The target is a cupin domain-containing protein from Pseudomonadota.

Target sequence: MSTQAGTILNGEGEVFANSHGSVERIVLHAGGSIARHNHPGQDVIVTVLSGGLDVVLDDGEKHPLYAGDTLAFNGRHYFAADATADTVAIHTTIRE

Starting binder sequence: NNAAAAEALSEAQESAKKLMKIQLRHLKENFAYLKEEGLDSPDSPEFQDFMEQAEEFLKFIMKNGGDPEILAEFMEFLAEL

Co-folded model of the target and the binder:
Amino acid sequence: MSTQAGTILNGEGEVFANSHGSVERIVLHAGGSIARHNHPGQDVIVTVLSGGLDVVLDDGEKHPLYAGDTLAFNGRHYFAADATADTVAIHTTIRE
Amino acid sequence: NNAAAAEALSEAQESAKKLMKIQLRHLKENFAYLKEEGLDSPDSPEFQDFMEQAEEFLKFIMKNGGDPEILAEFMEFLAEL
């Protein structure tokens, strides 16, 4: 029995998950949003592949992310975002 | 034109529904974490924050068309708390 060394994952939604975390591909049209939430006990990494996001952590000031930007933060903090253009982003969680 | 606009709206609705399914799974995972840590009681500030997230998610569902499949799944989750 043999298996390939890797799998290409490119679907919308949850593309990978195991006991250590998850990877999600999020697709938003301009004006779409990600509701305010947190991930206690995890670290969070958000990478914008295309478009842009205005991100708010803990109801603070907006921080624009553009294609190629990565934001990393402790999941205890609350995250919300608004898409400033048609956007594709990767949202990764890693259990501490 | 009307056909292109209708197609774009349908694609936006599909993406929003997929995002809501992701966010519902996150809520379920957050509650599982609280339960594992012994923080799943009404006295816990962490549980109170979770309930606020759940309320905000319900508002988000309704703002985005009130999809009946998402609502049903969410209400089933709440009934199990």

The structures, and the effect of every sequence change, are computed predictions rather than measurements.

The first candidate, with arginine in place of the binder's Glu14, lysine in place of Arg25 and histidine in place of Phe60, is predicted to be affinity-enhancing. On the first helix, Lys25 keeps arginine's salt bridges to the target's Glu14 and Glu24, while position 14 makes no steady contact either way. On the second, His60 lies against the target's Ser33 and Ala35, as phenylalanine does. The added positive charge may suit this acidic surface, but no change can be credited alone. This becomes the template, the design on which further changes are made.

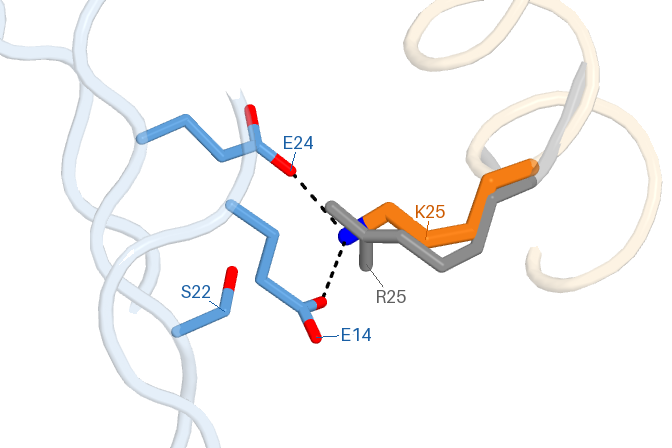
Lysine in place of Arg25 near the target's Glu14 and Glu24, with the old side chain gray, the new one orange and target residues blue. The close-ups each come from a single predicted structure, whose polar contacts are dashed; the text follows the consensus of the predictions, so the two can differ.

With leucine in place of Ile22, arginine in place of Gln23 and glutamine in place of Lys25, the predicted outcome for target engagement is a large loss. No reliable complex emerges. Neutral glutamine cannot form Lys25's salt bridges, and leucine may fit the target's Gly13 and Glu24 less well than isoleucine.

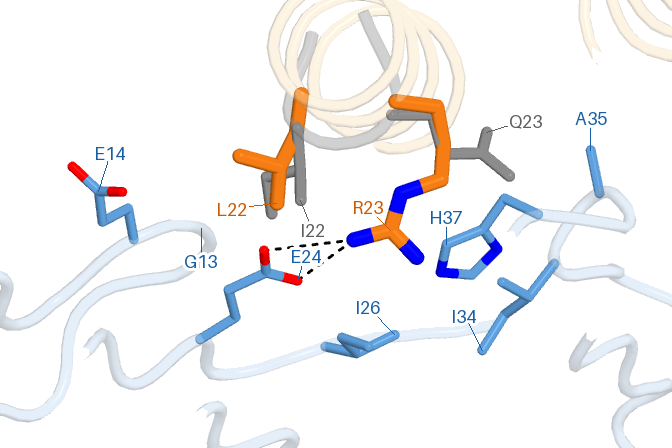
Arginine in place of Gln23 and leucine in place of Ile22, near the target's Gly13, Glu24, Ile34 and Ala35.

Tyrosine in place of Asn30, with leucine in place of Asp49, likely disfavors complex formation strongly. In the template, Asn30 hydrogen-bonds to the backbone and side chain of the target's Asn38, and Asp49 to its Tyr78. The candidate's placement is uncertain, but larger, more hydrophobic residues seem ill suited to these polar links.

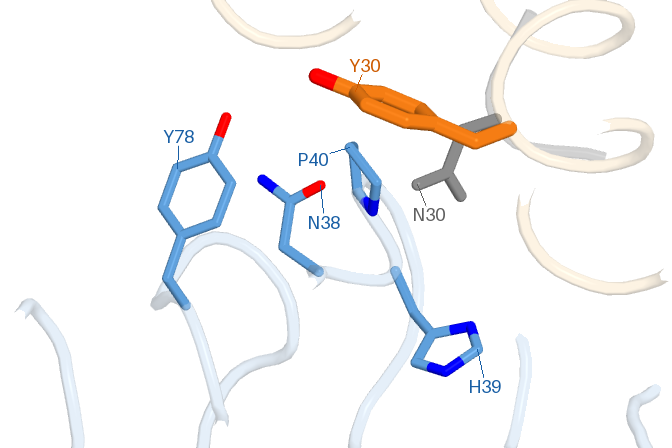
Tyrosine in place of Asn30, by the target's Asn38, His39 and Pro40.

For glutamine in place of Glu11, aspartate in place of Ser15 and asparagine in place of Gln53, predicted affinity declines from the template. The binder finds no dependable position. Ser15 normally hydrogen-bonds to the target's Glu12, which aspartate would probably repel, and asparagine may be too short for Gln53's contacts.

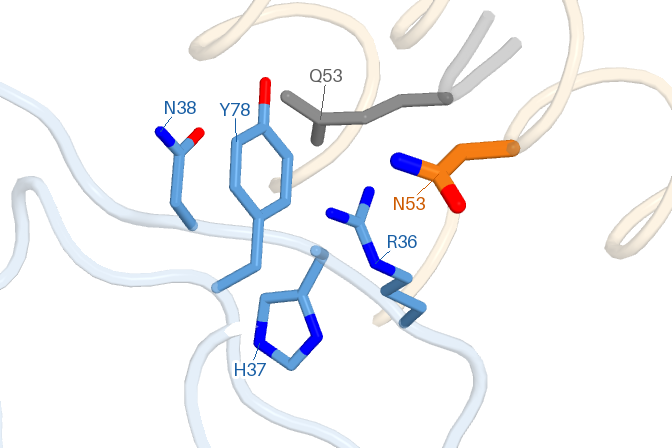
Asparagine in place of Gln53, near the target's His37, Asn38 and Tyr78.

The thing to know about tyrosine in place of Asp49 is that it greatly weakens the predicted interaction. This second-helix change alone leaves the binding arrangement unresolved. It removes the carboxylate that accepts a hydrogen bond from the target's Tyr78, though bulk or lost charge could also matter.

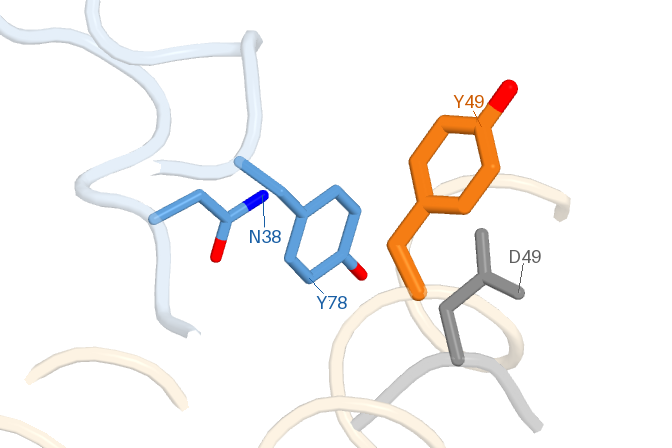
Tyrosine in place of Asp49, beside the target's Asn38 and Tyr78.

The candidate with alanine in place of His26 is predicted to be affinity-preserving. Histidine hydrogen-bonds to the target's Glu24 and rests against His39, whereas alanine only grazes His39. The binder's Lys25 also loses its bridge to Glu24, so these contacts appear dispensable here. The template keeps histidine.

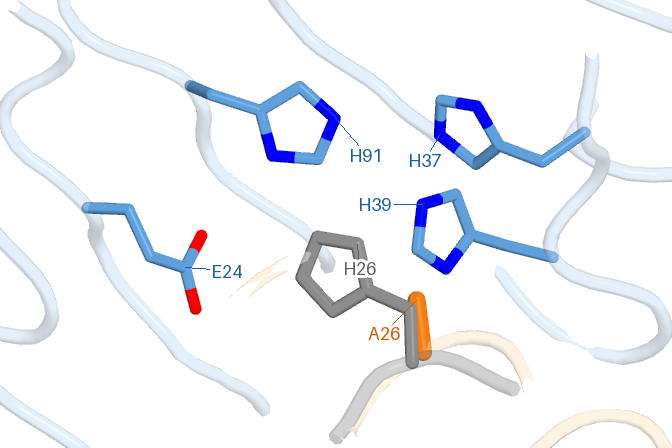
Alanine in place of His26, near the target's Glu24 and His39.

With glutamine in place of Ala8, proline in place of Ser15 and tyrosine in place of Asp49, the computed outcome is a large loss of engagement. No trustworthy complex forms. Tyr49 is already damaging alone, and proline removes the hydroxyl that bonds to the target's Glu12 and may distort the first helix.

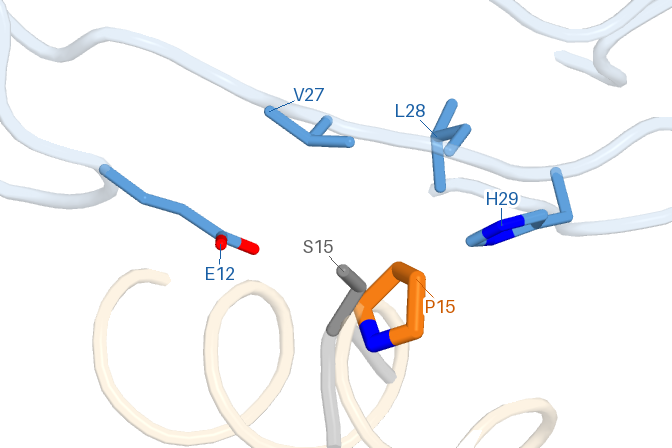
Proline in place of Ser15, laid onto the earlier design's pose, near the target's Glu12 and Val27.

Methionine in place of Gln53 likely favors complex formation strongly. Glutamine lies against the target's His37 and Tyr78 and hydrogen-bonds to Asn38. Methionine keeps only the His37 packing, and the binder's Asp49 loses its bond to Tyr78. A flexible, nonpolar side chain may suit the histidine ring and cost less to bury than an amide. This candidate becomes the template.

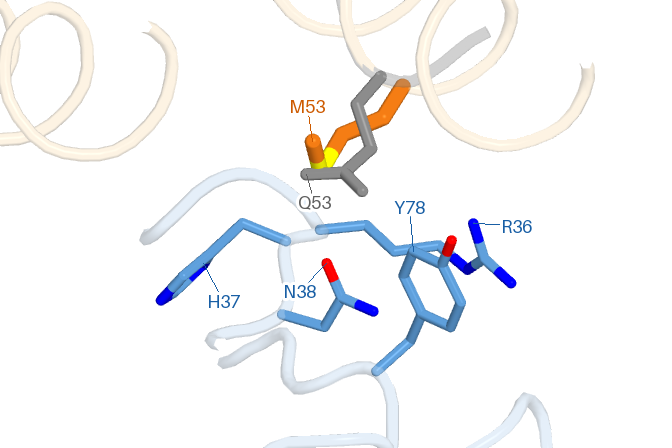
Methionine in place of Gln53, among the target's His37, Asn38 and Tyr78.

For tryptophan in place of Ile22, arginine in place of Lys25 and asparagine in place of His60, predicted affinity falls far below the template. Trp22 reaches the target's Ile26 and His91 but leaves Gly13, Arg25 bridges only to Glu24, and Asn60 scarcely meets Ser33. The binder's His26 also loses Glu24. The large indole may displace its neighbors, though the three effects are not separated.

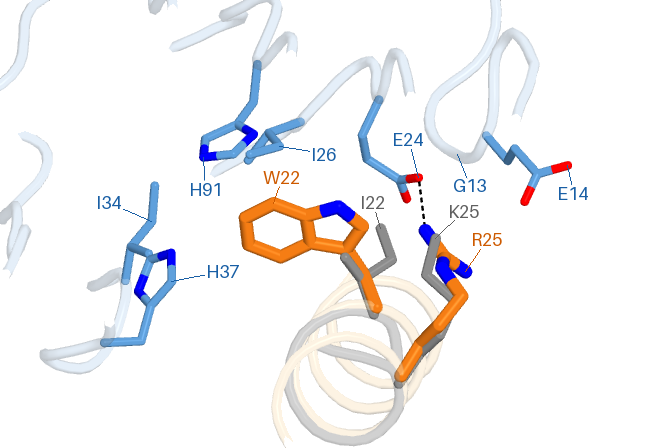
Tryptophan in place of Ile22 and arginine in place of Lys25, near the target's Glu14, Glu24, Ile26 and His91.

What matters about tryptophan in place of Leu19 is that it weakens the modelled interaction. Leucine sits on the target's hydrophobic Ile26 and Leu28. Tryptophan keeps Ile26 but trades Leu28 for Glu24 and Ile34. Along the same binder helix, Ser15, Lys25 and His26 each lose a contact, suggesting that the ring is too large for this patch.

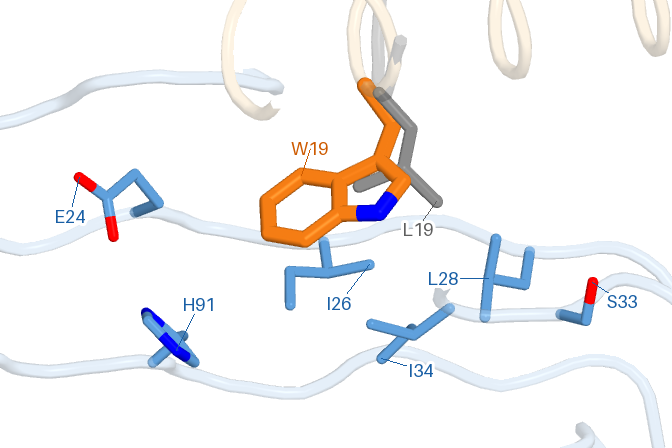
Tryptophan in place of Leu19, among the target's Glu24, Ile26, Leu28 and Ile34.

The candidate with lysine in place of Ile22, isoleucine in place of Met53 and aspartate in place of Glu56 is predicted to be strongly affinity-lowering. Its position on the target is indeterminate. Lysine puts charge into a packing site, branched isoleucine may not reach the target's His37, and aspartate may be too short for Glu56's salt bridge to the target's Arg36.

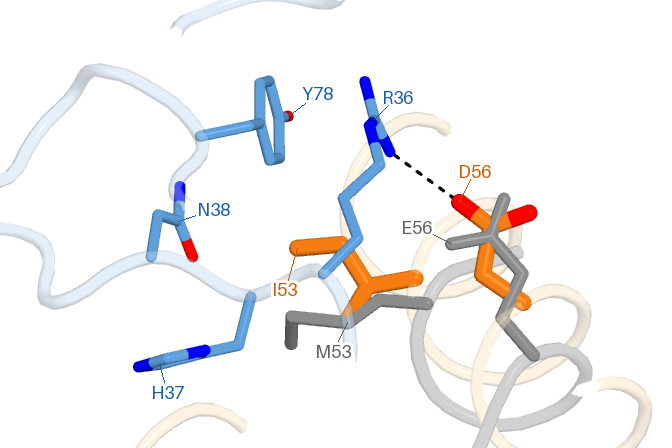
Isoleucine in place of Met53 and aspartate in place of Glu56, near the target's Arg36 and His37.

With tyrosine in place of Asp49, now alongside Met53, the predicted outcome is a large loss of engagement. Both aspartate and tyrosine only brush the target's Tyr78, so the contacts do not explain it. A lost hydrogen bond therefore cannot be the whole reason tyrosine fares poorly here.

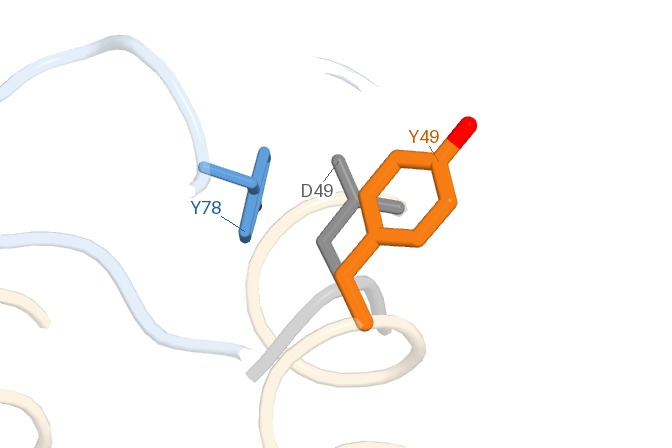
Tyrosine in place of Asp49, next to the target's Tyr78.

Tryptophan in place of Leu19, leucine in place of Gln23 and phenylalanine in place of Tyr33 together likely disfavor complex formation strongly. No convincing arrangement appears. Trp19 alone costs less, so the others probably add to the damage, although Gln23 has little target contact and phenylalanine keeps the ring that covers the target's Pro40 and Gly41.

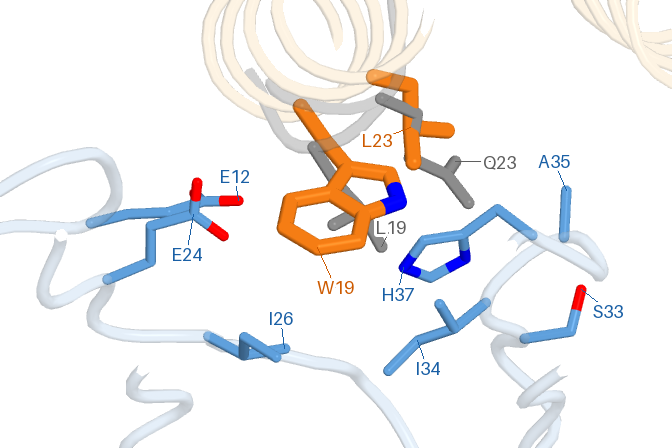
Tryptophan in place of Leu19 and leucine in place of Gln23, near the target's Ile26, Ile34 and Ala35.

For arginine in place of Glu11 and alanine in place of His26, predicted affinity improves on the template. Glu11 skims the target's His29, Arg11 has no stable partner, and Ala26 again costs the contacts that it and Lys25 would have with the target's Glu24. The contacts do not account for the gain. Since Ala26 alone is neutral on an earlier template, charge reversal near an acidic target is a plausible but unproven cause. Both changes enter the template.

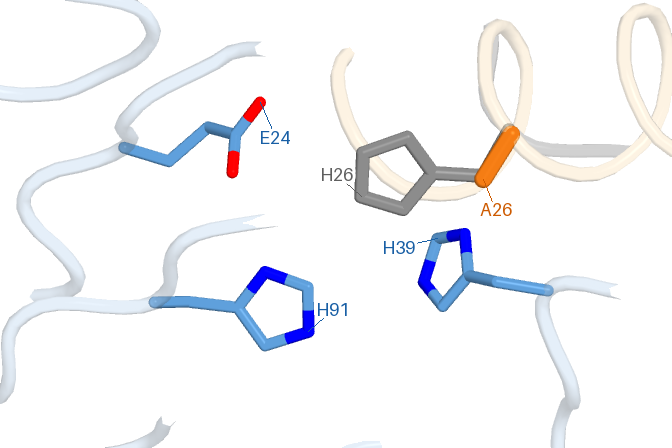
Alanine in place of His26, facing the target's Glu24, His39 and His91.

The thing to know about leucine in place of Ser15, threonine in place of Leu19 and histidine in place of Ile22 is that they greatly weaken the predicted interaction. Leu15 cannot hydrogen-bond to the target's Glu12, smaller Thr19 loses the target's Ile26, and the binder's Ala12 leaves His29. A new hydrogen bond from His22 to the target's Glu24 apparently does not compensate.

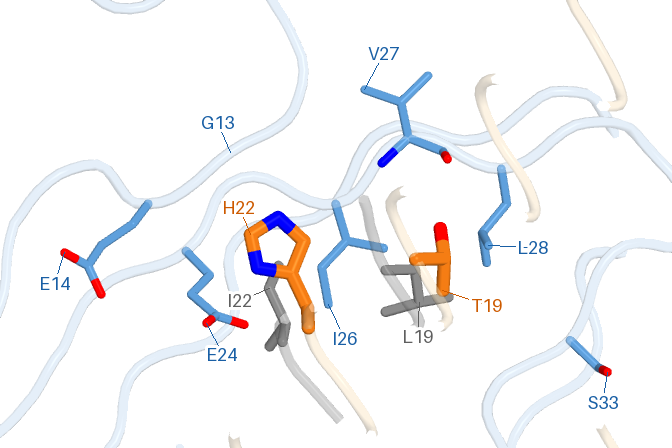
Histidine in place of Ile22 and threonine in place of Leu19, near the target's Gly13, Glu24, Ile26 and Leu28.

The candidate with arginine in place of Ala12 is predicted to be affinity-preserving. Both side chains rest against the target's His29, and arginine adds no salt bridge, so this position seems to have room but little to gain. The template keeps alanine.

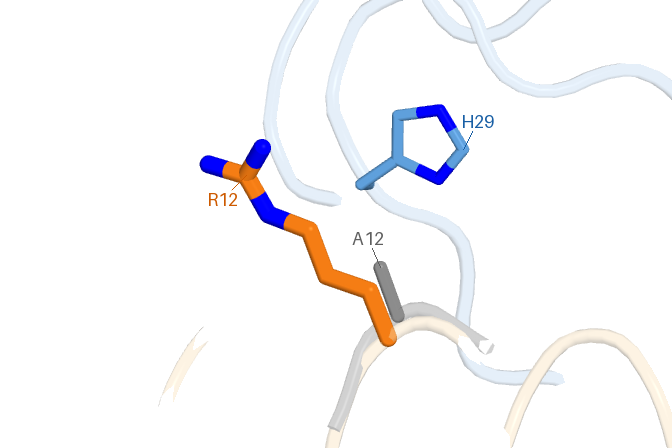
Arginine in place of Ala12, against the target's His29.

With leucine in place of Ser15 and tyrosine in place of Leu27, the computed outcome is a large loss of engagement. Unlike Leu27, Tyr27 reaches the target, hydrogen-bonding to the Arg36 backbone and lying against His37. Leu15 again touches the target's Glu12 and Val27 without serine's hydrogen bond. That loss is a reasonable suspect, but neither change is tested alone.

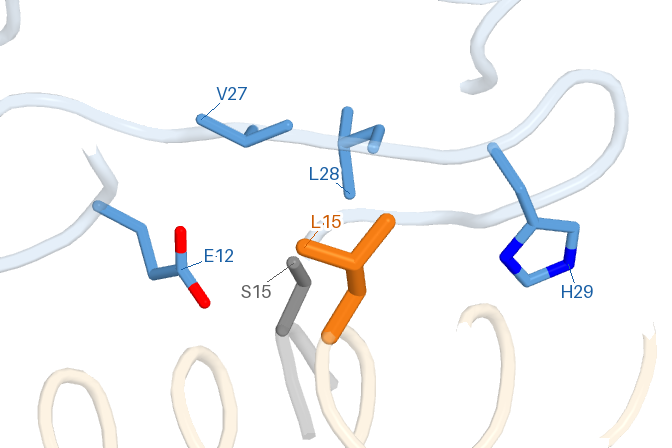
Leucine in place of Ser15, near the target's Glu12 and Val27.

The best design overall carries Arg11, Arg14, Lys25, Ala26, Met53 and His60. Its modelled interface is confident, and it is predicted to bind far better than the starting design.

Final binder sequence: NNAAAAEALSRAQRSAKKLMKIQLKALKENFAYLKEEGLDSPDSPEFQDFMEMAEEFLKHIMKNGGDPEILAEFMEFLAEL

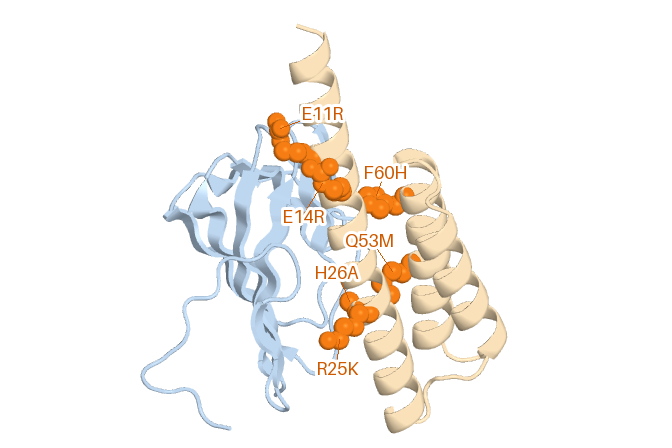
The whole final complex, with the target pale blue, the binder pale orange and side chains that differ from the start as orange spheres.

On the binder's first helix, the predictions favor a small hydrogen-bond donor, Ser15, at the target's Glu12, with Lys18 and Lys25 pairing with the target's Glu12 and Glu14. Medium aliphatic side chains lie between them: Leu19 on the target's Ile26 and Leu28, and Ile22 on its Gly13 and Glu24. Farther along, the amide of Asn30 bonds to the target's Asn38, and the ring of Tyr33 covers its Pro40 and Gly41. Most of these preferences rest on retained contacts and combined changes.

On the second helix, the clearest predicted gain is flexible, nonpolar Met53, which in the final complex lies against the target's His37 and Tyr78, while His60 supplies a ring for its Ser33 and Ala35. Binder positions 12 and 26 appear tolerant, and arginine in place of Glu11 and Glu14 accompanies gains. The predictions argue against tryptophan at binder position 19, tyrosine at 49 and, less directly, replacing Ser15 or Ile22. They do not consistently reward extra hydrogen bonds or larger side chains.